Side-chain changes in a minibinder against Nocardia EnvR

The target was the DNA-binding transcriptional regulator EnvR from Nocardia: MPESVGLREQEKARVRRELMDAALRLFERQGYEQTTVQQIADAVRVSRRTFHRHFPSKAAVVFGHEEDLVAFLLAAMDRRPPEESAPTALRGALRELLVHEPDAEQRREQAATVRRARQVLITNPELRQENFTGAVLRRHVLAEHFARRAGLVEADLRTQVAAAACFAALGVGLDHWVVNTDRSLSALHETLDGAIATLQDGLDV

The starting design was a helical minibinder of 75 residues: SDEVLRRFASDIRAGLERAKQARTPEGREEAARQLRDKIDEFEMFAERQPDGGSPAMQEAIRAMAKAWLWLIRHR

Here is the predicted structure of the unmutated complex.
Amino acid sequence: MPESVGLREQEKARVRRELMDAALRLFERQGYEQTTVQQIADAVRVSRRTFHRHFPSKAAVVFGHEEDLVAFLLAAMDRRPPEESAPTALRGALRELLVHEPDAEQRREQAATVRRARQVLITNPELRQENFTGAVLRRHVLAEHFARRAGLVEADLRTQVAAAACFAALGVGLDHWVVNTDRSLSALHETLDGAIATLQDGLDV
Amino acid sequence: SDEVLRRFASDIRAGLERAKQARTPEGREEAARQLRDKIDEFEMFAERQPDGGSPAMQEAIRAMAKAWLWLIRHR
């Protein structure tokens, strides 16, 4: 029973990854607007219904890679000492995932996929309006996590501001990294860590 | 509408509590699956709304955020 449940979840995650990868390939080859959900589903040999089991829209597929990164970061933050502030814990989580990851090759492949997805977003900025839930969701999930670290039942103004600022800083860091000729995990880490450090330095620029 | 959004919030909260209180691995997995399905329904509904700033929408998003965090942590 537990083993068969784990296999079912592994298969679901595989299909989700295949859909995201197929979508990126099609977006790069023929353009975002010219790619249909049906074409993405066909490339993975699944139905439109199966596609929509994983993603509410074509736009949501682009944000799926960033959502996966957020999930990895949140899990790593849970392993950080509870006395660390949320931005400090986030920086520790980034270091764990990007510098100390035992499977560096798999992490590099994940990062390369995030880079490709971010490029689609940068060249199609209207996508943020097409994925309202994804944009709003990521900020609120981070705020809820920050609130939980602070021992709060719900995010207050301070934790909401901190989460929104960190979310935006990570986005800016990704944009900088996307145009960087250095595609290494070290460069990704330096860029993202530096973005959060800028917030902790007080924003007197 | 606000009534629909409040129903989503209520359903998501109830689904989360059911998942937290499951006493077997099989029961927990089923509750988690149902919770994810409800979240997916909410996301599809919310994507079609012209204004995401209403109190009812914020309440539903907050419920979803708590549920999603639980799902990530208890995969």

The site on EnvR was mostly helical. It took in a charged stretch near the N terminus (R8, E9 and K12, next to V5), a patch from H52 to the loop residues P56 and S57, and a helical face bearing A71, L74, A75 and D78. It also included the surface from E130 to R148, where hydrophobic residues such as V136, L137 and V141 lay among polar ones, and a loop carrying V153 and E154.

All structures and all gains or losses in binding were computed, and none was checked by experiment. Each step below was made on the running best and compared with it.

Step 1 combined W68M and L69V in binder helix 3, and the modelled interaction got stronger. The starting design could not be placed reliably on the target, so there were no earlier contacts to compare. In the variant, M68 packed against target V141, and V69 against target E144 and H145. Both mutations reduced bulk, which may have let the helices settle together, but neither was tested alone. The pair was carried forward.

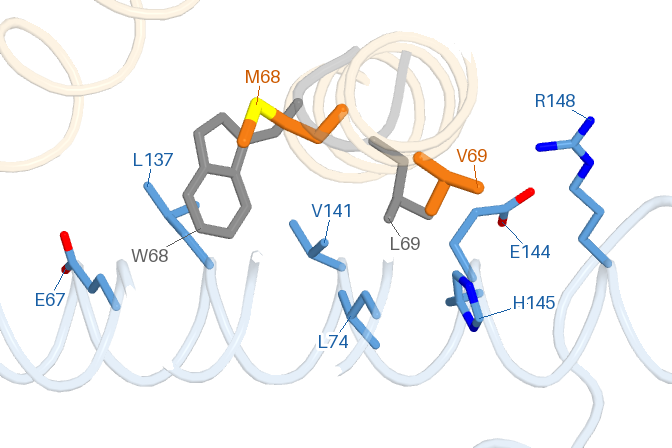
W68M and L69V, with old side chains in gray, new ones in orange and target residues, including V141, E144 and H145, in blue. Only one of the repeated predictions is pictured each time, with dashes for its possible hydrogen bonds; the text counts only contacts that most of the models share.

Step 2, M44R in binder helix 2, scored below the running best. Methionine had lain along the target segment from H52 to P56. Arginine kept the P56 contact and formed a hydrogen bond to the H52 backbone, while binder E43 gained a salt bridge with target R138. These polar gains apparently did not repay the loss of broader packing, and M44 stayed.

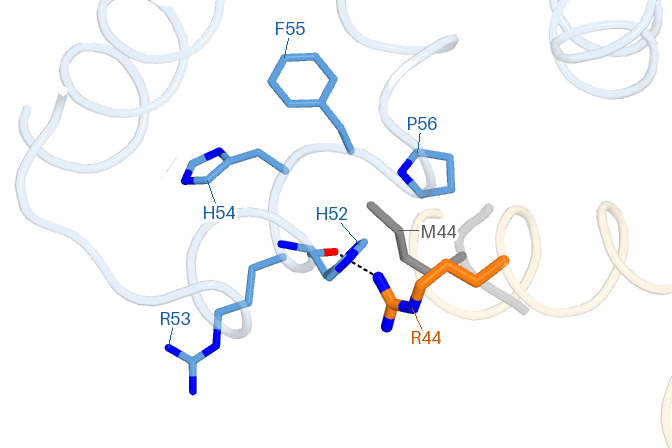
M44R beside target H52, R53, H54, F55 and P56.

Step 3 paired E47S in binder helix 2 with I61L in helix 3 and gave a far poorer predicted binder. E47 had rested on target P56, and I61 on target L137 and H140, but the variant had no dependable bound arrangement. Serine has less reach than glutamate, and leucine branches at a different carbon from isoleucine, so either could have spoiled the fit. Neither was kept.

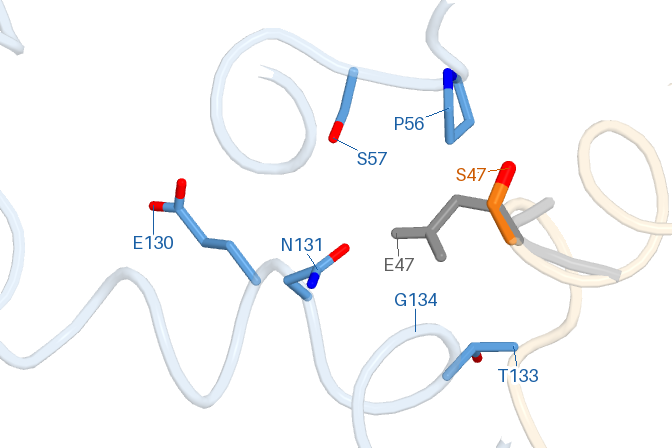
E47S with target P56, S57, E130 and T133.

In step 4, R48Q in binder helix 2 was predicted to impair binding. Neither side chain held a lasting contact with the target. The only other change was that binder D37 no longer sat close to the similarly charged target E9, which should, if anything, have helped. The contacts did not explain this result, and arginine was retained.

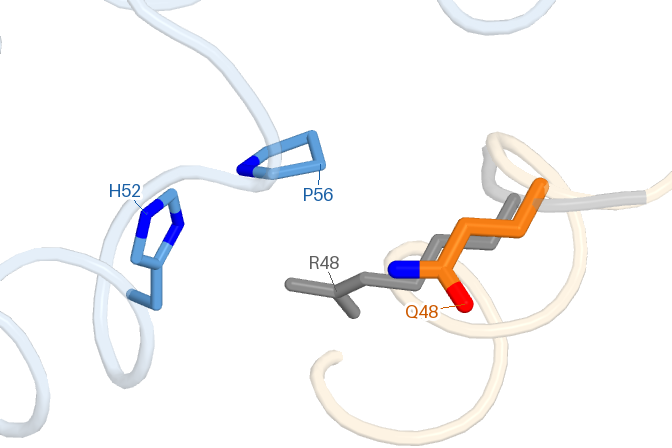
R48Q with target H52 and P56.

Step 5 put A65Y into binder helix 3, and the modelled interface deteriorated sharply. Alanine had nestled against target H140, V141 and E144, whereas the tyrosine variant could not be positioned with any certainty. A methyl group lets helices approach closely, and there was probably no room here for an aromatic ring. A65 remained.

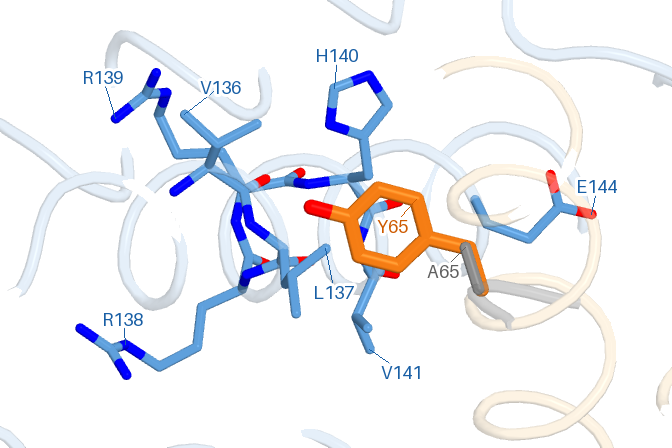
A65Y, with the variant laid onto the earlier design's pose, among target L137, H140, V141 and E144.

Step 6 made I61F and H74N, both in binder helix 3, and scored far below the running best. I61 had packed against target L137 and H140, while H74 had only grazed target R148. No trustworthy complex emerged afterwards. The fuller contact at position 61 made the bulky phenylalanine the likelier culprit, although the pair did not separate the effects. Both were dropped.

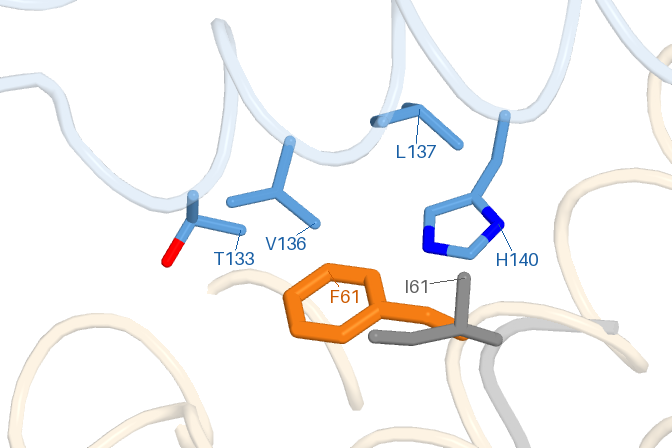
I61F with target T133, V136, L137 and H140.

Step 7 tried I61M alone, and the modelled interaction became much weaker. Where isoleucine had sat on target L137 and H140, methionine left the binder without a convincing placement. Hydrophobic character at similar size was evidently not enough. Isoleucine is beta-branched and less flexible, and a need for that shape would also fit the leucine and phenylalanine variants. I61 was kept.

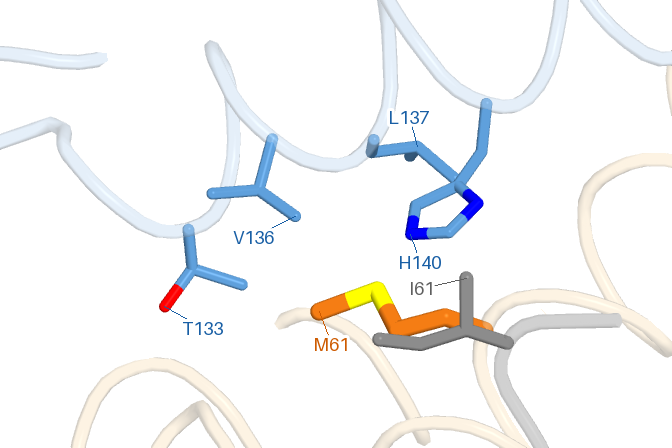
I61M with target T133, V136, L137 and H140.

In step 8, R36L in binder helix 2 and R73K in helix 3 were together predicted to impair binding severely. R36 had formed a salt bridge with target E9. R73 had lain against target D78 and R148, despite sharing the latter's charge. Leucine cannot form a salt bridge, and lysine lacks arginine's flat guanidinium group. With no reliable complex for the variant, either loss could have been responsible, and both arginines stayed.

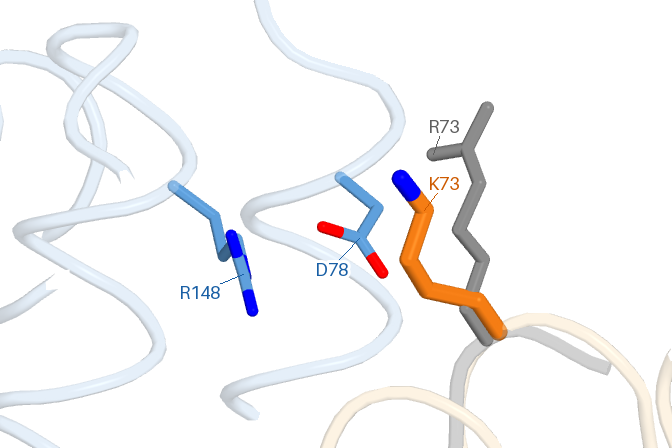
R73K with target D78 and R148.

Step 9, F42Y in binder helix 2, produced a poorer predicted binder. Phenylalanine had brushed target L137, and tyrosine made no consistent contact. Packing also shifted along binder helix 3: M68 gained target L137 and I72 gained target A71, while M64 lost target V141 and A65 lost target E144. The added hydroxyl may have been awkward in nonpolar surroundings and altered how the helices sat. The mutation was discarded.

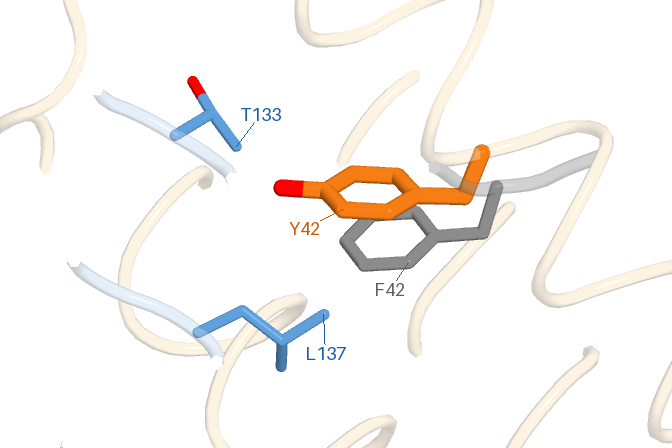
F42Y with target T133 and L137.

With E47D in binder helix 2 at step 10, the modelled interface deteriorated. Glutamate had packed against target P56, whereas aspartate made only glancing contact with target E130 and T133. Since the charge was unchanged, the result suggested that glutamate's extra methylene mattered for reaching the proline. E47 was retained.

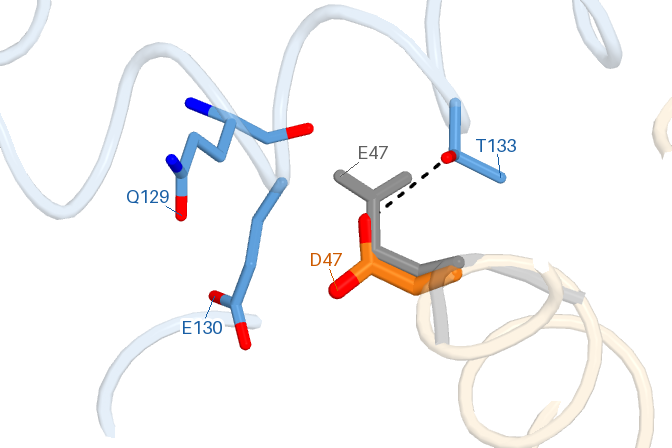
E47D, with the old binder laid onto the new pose, near target Q129, E130 and T133.

Step 11 introduced G52L in the loop between binder helices 2 and 3, and the modelled interaction got much stronger. Glycine had made no persistent contact, but leucine lay against target F132, T133 and V136. Covering this largely nonpolar patch was the likeliest source of the gain. Binder R33 and D37 also ceased to crowd the like charges of target R8 and E9, respectively, and binder M44 lost its contact with target H54. This variant became the running best.

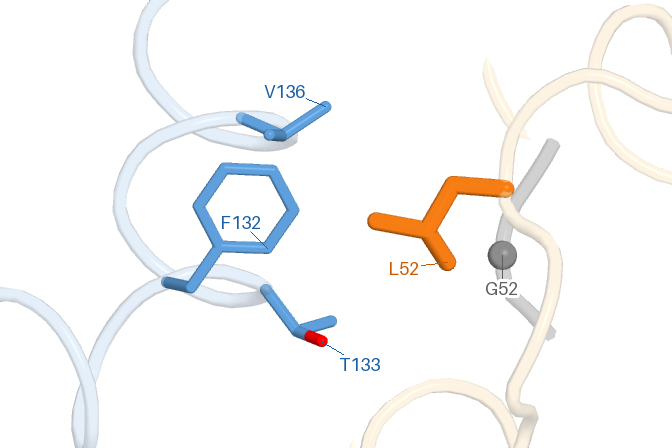
G52L with target F132, T133 and V136.

Step 12, V69T in binder helix 3, scored below that design. Threonine kept valine's packing against target E144 and H145 and added a hydrogen bond to H145. The two side chains are almost the same shape, so stripping water from the hydroxyl may have cost more than the new bond returned. Valine stayed.

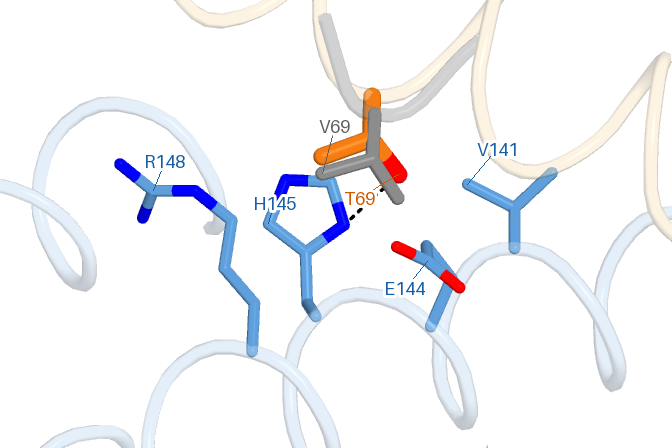
V69T with target V141, E144, H145 and R148.

In step 13, M44Y in binder helix 2 was predicted to improve binding. Methionine had touched target H52, F55 and P56, while tyrosine packed only against H52. Elsewhere, binder R48 gained a hydrogen bond to the target P56 backbone, and the salt bridge from binder R36 to target E9, seen in an earlier design, reappeared. Against that, binder L52 lost target F132, and binder R33 was again near target R8. Ring packing against histidine and the added polar contacts may have outweighed those costs. Y44 was carried forward.

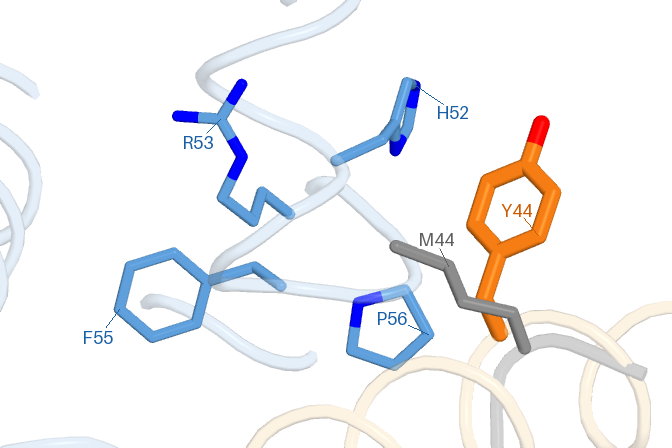
M44Y with target H52, R53, F55 and P56.

Step 14 reversed a charge in binder helix 2 with E43K and gave a better predicted binder. Both side chains packed against target L137, and no other contact changed, so the cause was unclear. Lysine's longer hydrocarbon stem may have suited the leucine, or its charge may have suited the wider surroundings. K43 joined the running best.

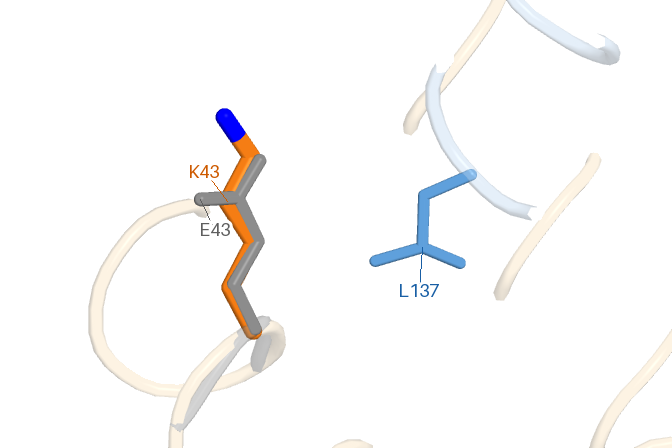
E43K with target L137.

Step 15 made the same reversal one turn along, E47K, and the modelled interaction became far weaker. Lysine left target P56, where glutamate had packed, for target F63 and T133. Binder K43 gained a salt bridge with target E67, and binder I72 reached target A71. At the other end of helix 2, however, E29 lost target V5, R36 lost its salt bridge with target E9, and R33 moved away from target R8. The pattern suggested that the binder had shifted away from the target's N-terminal helix. The mutation was rejected.

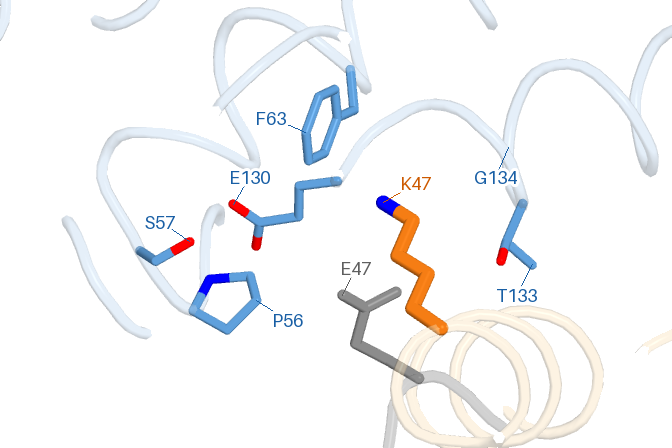
E47K with target P56, F63, E130 and T133.

The best design overall came from step 14. It carried E43K, M44Y, G52L, W68M and L69V and was a far better predicted binder than the start, with a confidently modelled interface.

Its sequence was: SDEVLRRFASDIRAGLERAKQARTPEGREEAARQLRDKIDEFKYFAERQPDLGSPAMQEAIRAMAKAMVWLIRHR

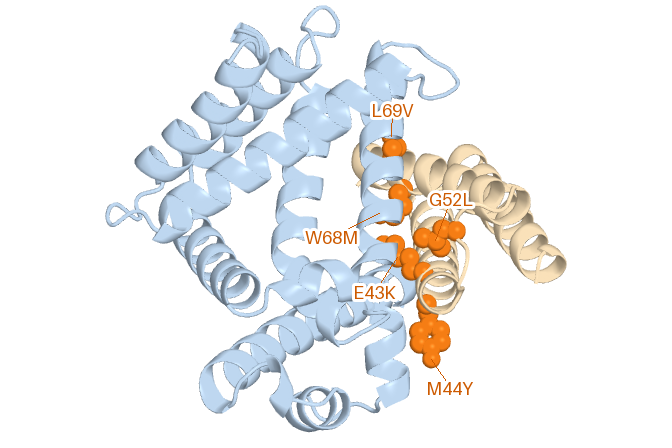
The whole final complex, with the target in pale blue, the binder in pale orange and side chains that differ from the start as orange spheres.

Taken together, the predictions favored a closely fitted, nonpolar face on binder helix 3 against the target stretch from L137 to H145. That meant isoleucine at 61, a residue as small as alanine at 65, and methionine and valine at 68 and 69, which were introduced only as a pair. Leucine at loop position 52 extended this surface onto target T133 and V136 and gave the largest predicted gain of any step. Binder M64 on target L137 and binder I72 on target L74 and A75 added packing but were never varied.

On binder helix 2, the predictions favored phenylalanine at 42 and lysine at 43 against target L137, tyrosine at 44 against target H52, and glutamate at 47 and arginine at 48 by target P56. Salt bridges flanked this core, joining binder E30 to target R8, binder R36 to target E9, binder D37 and D40 to target K12, and binder K66 in helix 3 to target E144 and E154. None of these was tested on its own.

The changes to avoid in the binder, as modelled, were reshaping I61, adding bulk at 65, introducing a hydroxyl at 42 or 69, shortening E47 or reversing its charge, placing arginine at 44 or glutamine at 48, and replacing R36 and R73 together. A new hydrogen bond or salt bridge did not by itself make a better predicted binder, as M44R, V69T and E47K each gained such a contact and still scored below the running best.